User: The target is a JAB domain-containing protein from a Planctomycetota bacterium.

Target sequence: MSSVSEWLTRDLCEELMRAGQAALPREACGILVRQGDRELHAVQLPNRAKDEGCFEMTAADVAHALEGNAWVGSWHSHPGGDSTPSPADREADWEGGLCLIVGLGSDRNGACCSLWGLKGGVFELLERQEIHPQEATPAPGQPCASST

Starting minibinder: SSSMSMRLRTPVTVDGKPARMDIVITQEEIEVDDDDEEDEEEEKYKYDYTITGKIYDEEDGKLIEEFEITGLSNQEEMLSALYSILSSNVELQ

Computed backbone of the complex, before any changes:
Amino acid sequence: MSSVSEWLTRDLCEELMRAGQAALPREACGILVRQGDRELHAVQLPNRAKDEGCFEMTAADVAHALEGNAWVGSWHSHPGGDSTPSPADREADWEGGLCLIVGLGSDRNGACCSLWGLKGGVFELLERQEIHPQEATPAPGQPCASST
Amino acid sequence: SSSMSMRLRTPVTVDGKPARMDIVITQEEIEVDDDDEEDEEEEKYKYDYTITGKIYDEEDGKLIEEFEITGLSNQEEMLSALYSILSSNVELQ
């Protein structure tokens, strides 16, 4: 069995961090798929929820995203939050598969990505990766608290 | 092997009243393909899919109706069933 750590790559986390930042103040969301090999990919889908702080995907959008792709889970972002399941996430009655959560925190210069496995409605942390801008130039008007 | 599910929600109308349908799609892995034979594009992995739907009254949250579709042996069959469900309820709000 391939290491789950190869699934939560830095490139994937950076892609989802950017998608989450672009959607602020709303959540970004989508599905997780595997294309032909063991590589995890994310497909961003429209967030149809009316309220901020939640996400909703239509079955039609999900169905289209799954055409030609092996379904393995879902992902969404937490604006201003961490990468742990929110109360709403836990109410979704998830039974299995992967759930990738991108916590954007209150510091928009970084993100924390956590890959959760769902088993019997319980979230089990499989892998976590922090994306820090320590090599990147800080935003011009915000020196950001990315220090350890 | 593993089992996973996804819940999708959509507003519906039952007897002229607003309601909400929760659709749960479950994928259960049956076996890893033991042979990567000549027909590799068709059945490298085997999955069993189930779609369940539950319809709740929007006002009191009581269960009005539920259904289950089983015997879906691949993702194309699951998607076809899902599209059929949606075409029955797509104009709901």

The structures and the effect of every sequence change are inferred from computer predictions, not measured.

The first trial makes Thr10Ser and Ser88Lys in the binder, where neither original residue has a steady target contact. Good idea or bad idea for binding?

Advisor: Good idea: predicted affinity rises, and both substitutions are kept. Ser10 hydrogen-bonds to the backbone of target Ala59, while Lys88 makes no lasting contact. Binder Arg9 gains a salt bridge to target Glu56 and a backbone hydrogen bond to Met57, and binder Tyr49 meets target Trp71. The first strand may be better anchored, though neither substitution is tested alone.

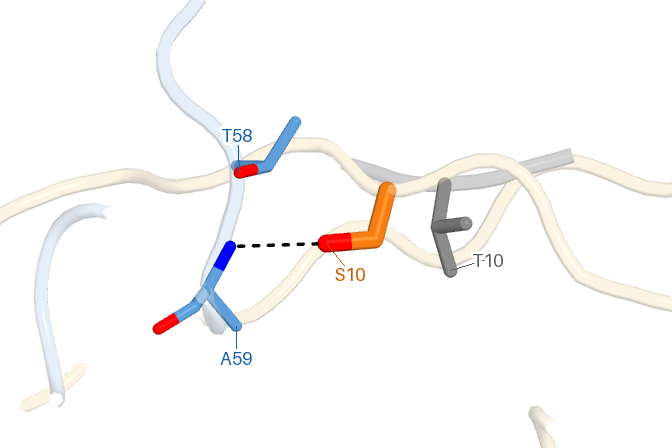
Thr10Ser beside target Thr58 and Ala59, with the old side chain gray, the new one orange and target residues blue. These views use one predicted model apiece and draw its polar contacts as dashes; the discussion ignores those that don't recur across predictions.

User: Binder Gln75, on the first helix, hydrogen-bonds to the backbone of target Leu66, Asn69 and Trp71. Will the target be bound less tightly after Gln75Thr?

Advisor: Yes, much less tightly, the prediction says, so Gln75 stays. No reliable bound arrangement emerges. Threonine is probably too short to reach the backbone groups that glutamine's amide bridges.

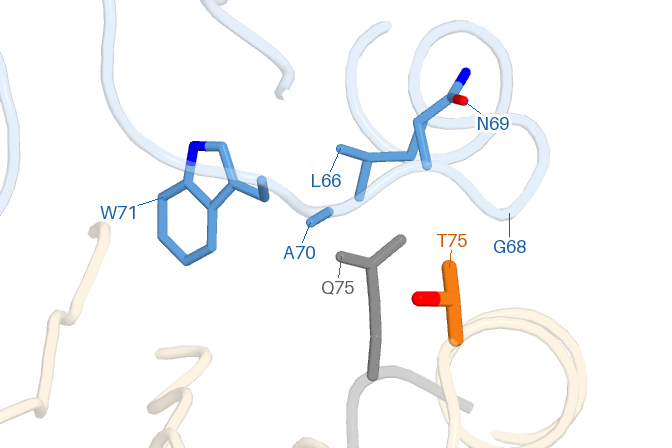
Gln75Thr with target Leu66, Asn69 and Trp71.

User: Binder Glu58, in a loop, has no stable contact, and Leu86 rests against target Ala59 and Ala60. Does Glu58Leu with Leu86Trp enhance binding?

Advisor: No, it sharply reduces predicted binding, and both are dropped. The variant cannot be placed with confidence. Tryptophan may be too bulky against those alanines, though replacing a charged loop residue could also matter.

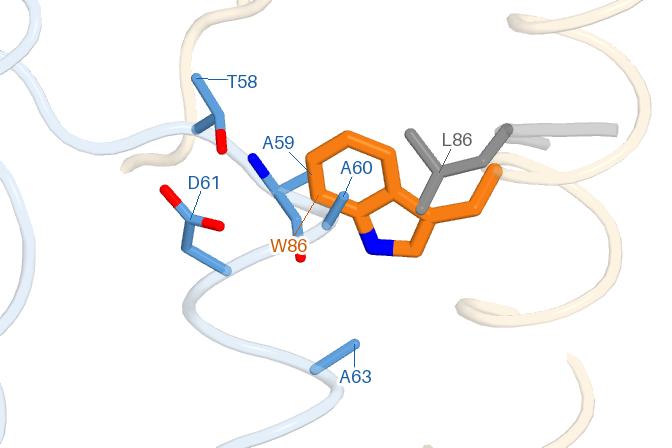
Leu86Trp overlaid on the earlier pose, near target Ala59 and Ala60.

User: Ser3, on the binder's first strand, only grazes target Gly96 and Gly97. Is Ser3Ile a stronger binder than the best design so far?

Advisor: Yes, it is predicted to be stronger, and it is carried forward. Ile3 lies against target Glu95 and forms a backbone hydrogen bond with Gly96, although binder Gln27 and Tyr49 lose touch with target Trp71. Isoleucine favors an extended strand, which may help align that backbone bond.

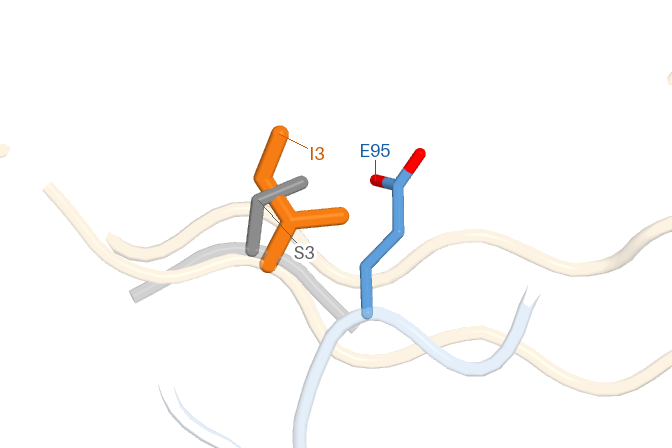
Ser3Ile beside target Glu95, with the old binder overlaid on the new pose.

User: Binder Ser5 now hydrogen-bonds to the backbone of target Asp93. Tell me plainly whether Ser5Pro helps or harms.

Advisor: It harms predicted binding badly and is discarded. The modelled placement becomes uncertain. Proline has neither a hydroxyl nor a backbone NH, and probably distorts a strand that runs along the target.

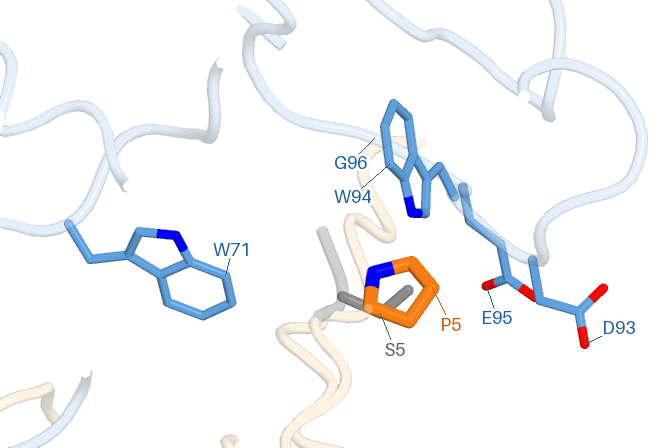
Ser5Pro overlaid on the earlier pose, near target Asp93, Trp94 and Glu95.

User: Binder Met4 nestles against target Trp71, Val72, Gly96 and Gly97, and Arg7 forms a salt bridge with target Asp93. Could Met4Glu with Arg7Met boost binding?

Advisor: No, it likely reduces binding greatly, and neither is kept. No trustworthy complex is predicted. Glutamate would put a charge on a largely nonpolar patch while methionine gives up the salt bridge, and either could contribute.

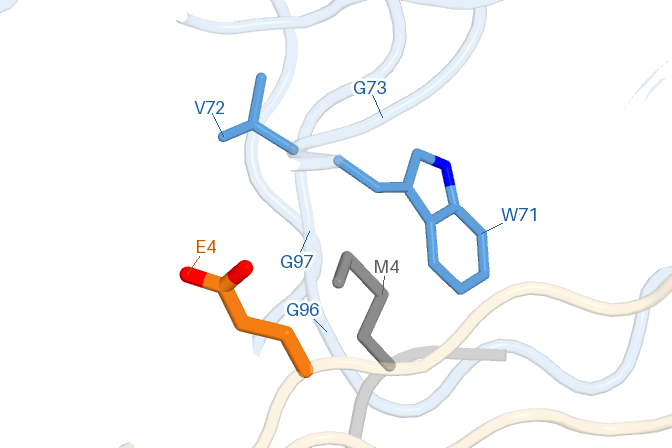
Met4Glu with target Trp71, Val72, Gly96 and Gly97.

User: Binder Arg7 still pairs with target Asp93, and Leu79 sits against target Ala63 and Leu66. Arg7Lys with Leu79Val: good idea or bad?

Advisor: Good idea, with higher predicted affinity, so both join the best design so far. Lys7 has no steady contact here, Val79 touches only target Ala63, and binder Gln27 returns to target Trp71. The contacts don't readily explain the gain, but the Asp93 salt bridge appears dispensable.

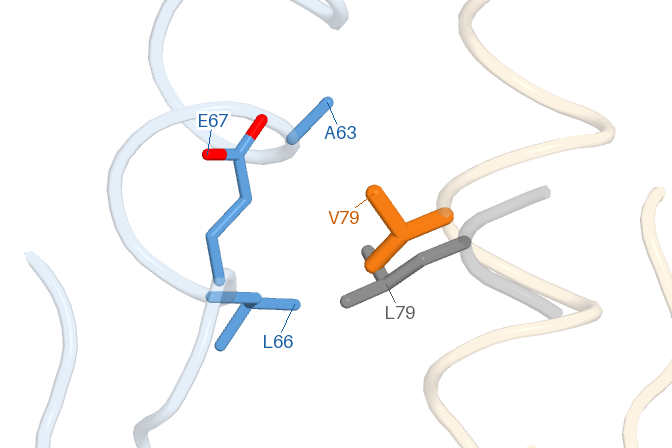
Leu79Val with target Ala63, Leu66 and Glu67.

User: Binder Leu8 contacts target Met57, Ala59 and Val62, and Gln75 bonds to the backbone of target Leu66, Asn69 and Trp71. Will Leu8Phe with Gln75Asn loosen binding?

Advisor: Yes, considerably in the prediction, and the pair is set aside. Phe8 keeps leucine's partners, but Asn75 bonds only to target Leu66. Binder Met6 shifts from target Ile31 and Val62 toward Ser74 and Trp94. The shorter amide probably lacks reach, and the larger ring may displace its neighbor.

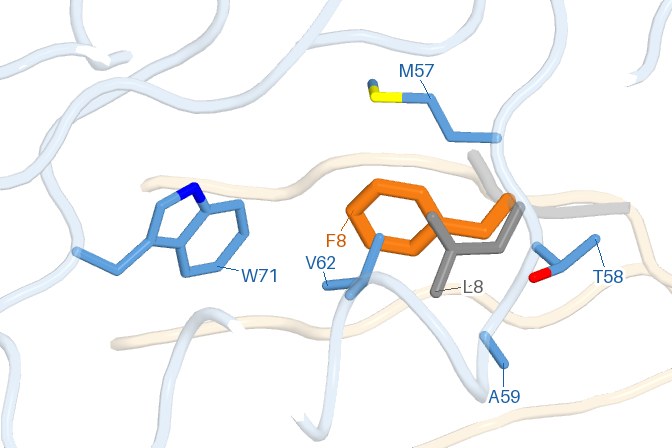
Leu8Phe with target Met57, Ala59 and Val62.

User: Binder Ser5 currently hydrogen-bonds to the backbone of target Glu95, and Tyr49, on the third strand, brushes target Trp71. Does Ser5Ala with Tyr49Arg enhance binding?

Advisor: No, computed binding falls steeply, so both are rejected. Ala5 only skims target Trp71, Glu95 and Gly96, and Arg49 finds no steady partner. Losing the hydroxyl may matter, as may losing an aromatic neighbor for Trp71.

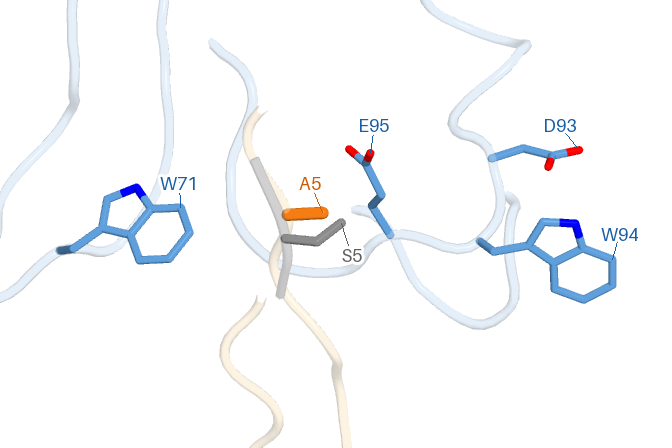
Ser5Ala with target Trp71, Asp93, Trp94 and Glu95.

User: Binder Met6 fits among target Ile31, Met57, Val62 and Trp71, and Met78 also touches that tryptophan. Is Met6Gln with Met78Phe stronger than the best design so far?

Advisor: No, it is predicted to be far weaker, and both methionines stay. Gln6 retains only target Trp71, Phe78 moves to Leu66, and binder Gln75 loses its bonds to target Leu66 and Trp71. A polar amide probably suits this greasy pocket poorly, and the ring may disturb the helix's seating.

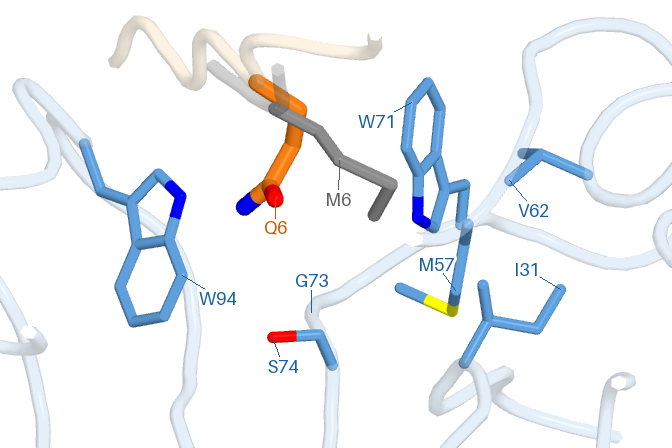
Met6Gln with target Ile31, Met57, Val62 and Trp71.

User: Binder Met4 lies against target Trp71, Val72, Gly96 and Gly97. Does Met4Phe alone help or harm?

Advisor: It harms predicted binding severely and is not adopted. Phe4 keeps those partners and adds target Gly73, but binder Met6 loses target Val62, and binder Gln27 loses target Trp71. The rigid ring may push neighbors out of place where flexible methionine adapts.

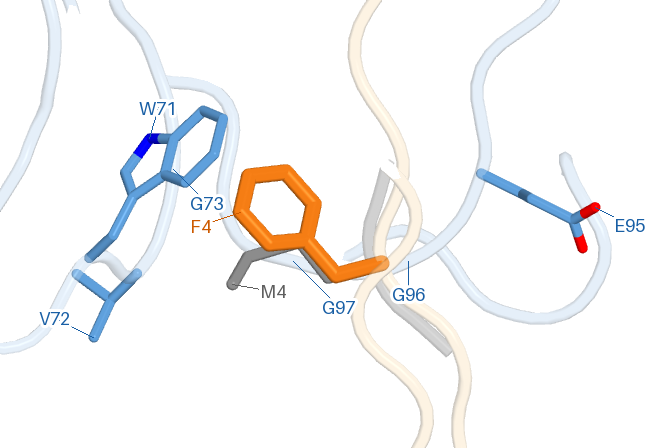
Met4Phe with target Trp71, Val72, Gly73, Gly96 and Gly97.

User: Ile25, on the binder's second strand, leans on target Trp71. Could Ile25Glu boost binding?

Advisor: No, it likely cuts binding drastically, so Ile25 remains. The prediction finds no convincing docked position. Burying a carboxylate beside the tryptophan's ring is probably costly, and could also unsettle the binder's fold.

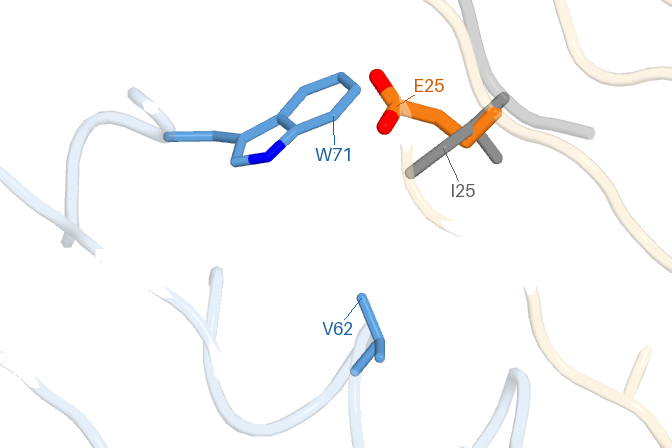
Ile25Glu overlaid on the earlier pose, near target Val62 and Trp71.

User: Binder Ser5 bonds to the backbone of target Glu95, and Gln75 to that of Leu66, Asn69 and Trp71. Is combining Ser5Ala and Gln75Thr a good idea or a bad one?

Advisor: A bad one: predicted binding drops a long way, and neither is retained. Ala5 makes only glancing contact with target Trp71 and Trp94, and Thr75 rests on Leu66 without hydrogen bonding. Gln75Thr was already damaging alone, so this says little about alanine.

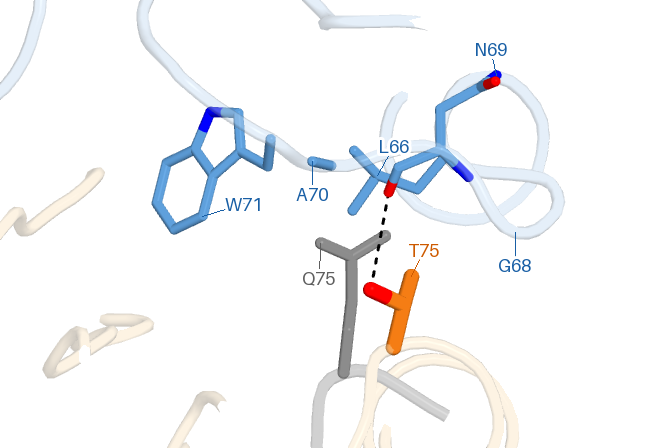
Gln75Thr with target Leu66, Gly68, Asn69, Ala70 and Trp71.

User: Binder Gln75 has those same backbone bonds, and Leu82 touches target Ala63. Will the target be held less tightly after Gln75Arg with Leu82Met?

Advisor: Yes, far less tightly in the model, so both are dropped. Arg75 bonds to target Leu66 and Asn69 and lies along Gly68 to Ala70, but misses Trp71. Met82 touches target Ala59 and Ala63. Arginine's side chain only donates hydrogen bonds, whereas glutamine's also accepts them, which may explain the loss, though Met82 could share responsibility.

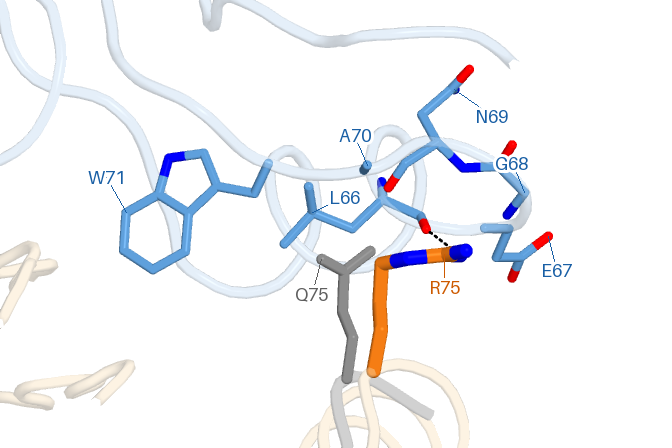
Gln75Arg with target Leu66 through Trp71.

User: Binder Met6 contacts target Ile31, Met57, Val62 and Trp71, and Ile25 also meets that tryptophan. Does Met6Leu with Ile25Leu enhance binding?

Advisor: Yes, it enhances predicted binding, and this becomes the best design so far. Leu6 keeps target Met57, Val62 and Trp71 but gives up Ile31, while Leu25 stays on Trp71. Both remain nonpolar and similar in size, so a better fit is plausible, though the contacts show no clear cause.

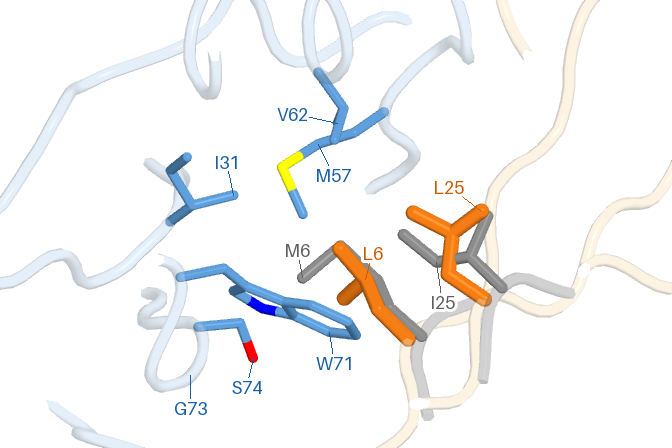
Met6Leu and Ile25Leu with target Ile31, Met57, Val62 and Trp71.

User: Binder Leu6 sits among target Met57, Val62 and Trp71, and Leu86 covers target Ala59 and Ala60. Is Leu6Phe with Leu86His a stronger binder?

Advisor: No, it is computed to be much weaker, and both leucines stay. Phe6 keeps target Trp71 but leaves Met57 and Val62 for Gly73, Ser74 and Trp94. His86 touches only target Ala60. Binder Ile3 loses its bond to target Gly96, and binder Gln75 its bond to target Trp71. The phenyl ring may not fit leucine's pocket, and histidine may cover the alanines poorly.

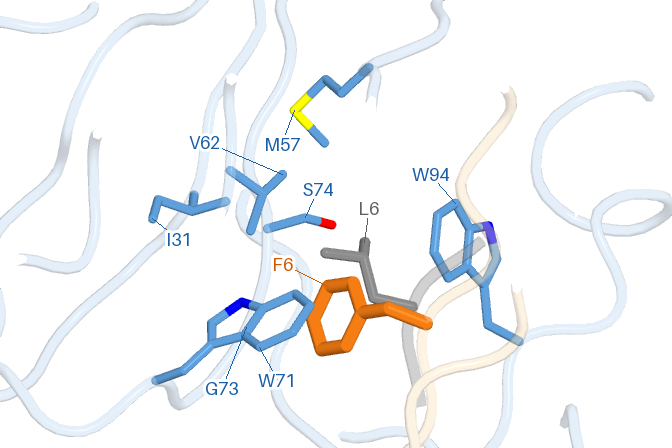
Leu6Phe with target Met57, Val62, Trp71, Gly73, Ser74 and Trp94.

User: Binder Leu8 touches target Met57, Ala59 and Val62. Glu91, in a binder loop, hydrogen-bonds to the backbone of target Ala59 and Ala60. Plainly, does Leu8Gln with Glu91Asp help or harm?

Advisor: It harms predicted binding heavily, and neither is carried forward. The binder shifts, with Gln8 against target Thr58 and bonded to the Ala59 backbone, and Asp91 disengaged. Binder Leu6 also loses target Val62. Glutamine probably sacrifices nonpolar packing, and aspartate may be too short to reach.

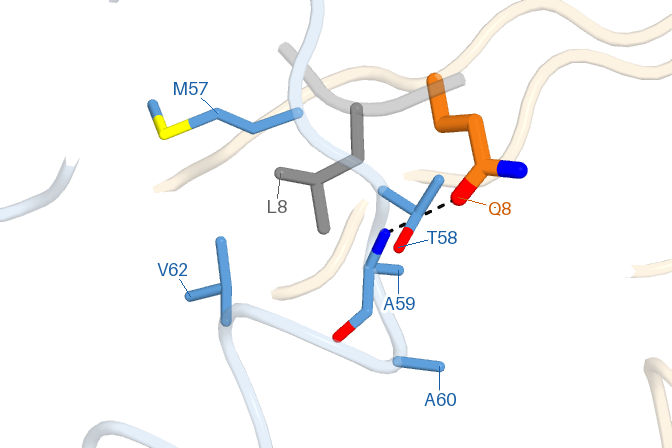
Leu8Gln with target Met57, Thr58, Ala59 and Val62.

User: Binder Leu6 contacts target Met57, Val62 and Trp71, and Val79 touches target Ala63. Could Leu6Phe with Val79Gly boost binding?

Advisor: No, it likely weakens binding greatly, and both are discarded. The complex is too uncertain to read contacts from. Phenylalanine may again fit poorly, while glycine removes a packing side chain and tends to destabilize helices.

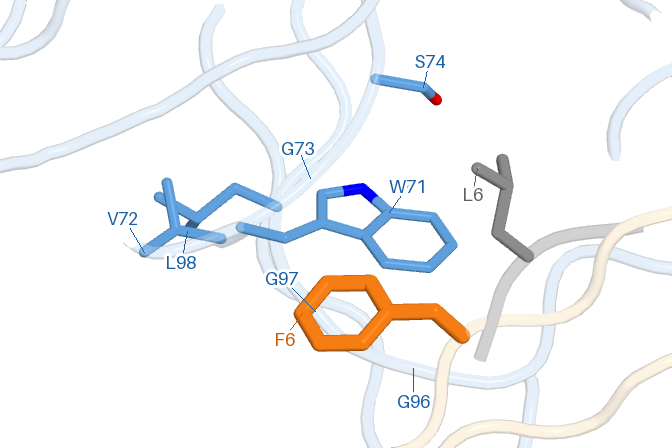
Leu6Phe with target Trp71 through Ser74 and Gly96 through Leu98.

User: Which design is best overall?

Advisor: The one carrying Ser3Ile, Met6Leu, Arg7Lys, Thr10Ser, Ile25Leu, Leu79Val and Ser88Lys. It is predicted to bind far better than the start, with a confidently modelled interface.

Final sequence: SSIMSLKLRSPVTVDGKPARMDIVLTQEEIEVDDDDEEDEEEEKYKYDYTITGKIYDEEDGKLIEEFEITGLSNQEEMVSALYSILSKNVELQ

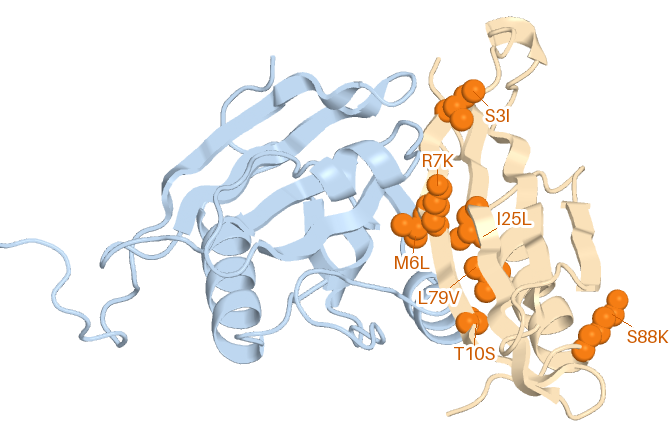
The final complex, with the target pale blue, the binder pale orange and side chains that differ from the start as orange spheres.

User: What does this target want from a binder?

Advisor: The predictions favor moderately sized, nonaromatic hydrophobic side chains over target Trp71, Met57 and Val62, supplied by binder Met4, Leu6, Leu8 and Leu25, with Met78 also on the tryptophan. Binder Val79, Leu82, Tyr83 and Leu86 cover the target helix around Ala59, Ala60 and Ala63.

They also favor hydrogen bonds to the target's backbone. Binder Gln75 has the clearest support, as every variant replacing it fares much worse. Binder Ile3 bonds to target Gly96, binder Arg9 to target Met57, and binder Ser10 and Glu91 to target Ala59. Arg9 adds a salt bridge to target Glu56, whereas one to Asp93 seems optional.

Single substitutions argue against phenylalanine at binder position 4, proline at 5, glutamate at 25 and threonine at 75. Paired ones suggest, less firmly, avoiding polar residues at 4, 6 and 8, rings at 6, 8 and 86, and shortening Glu91.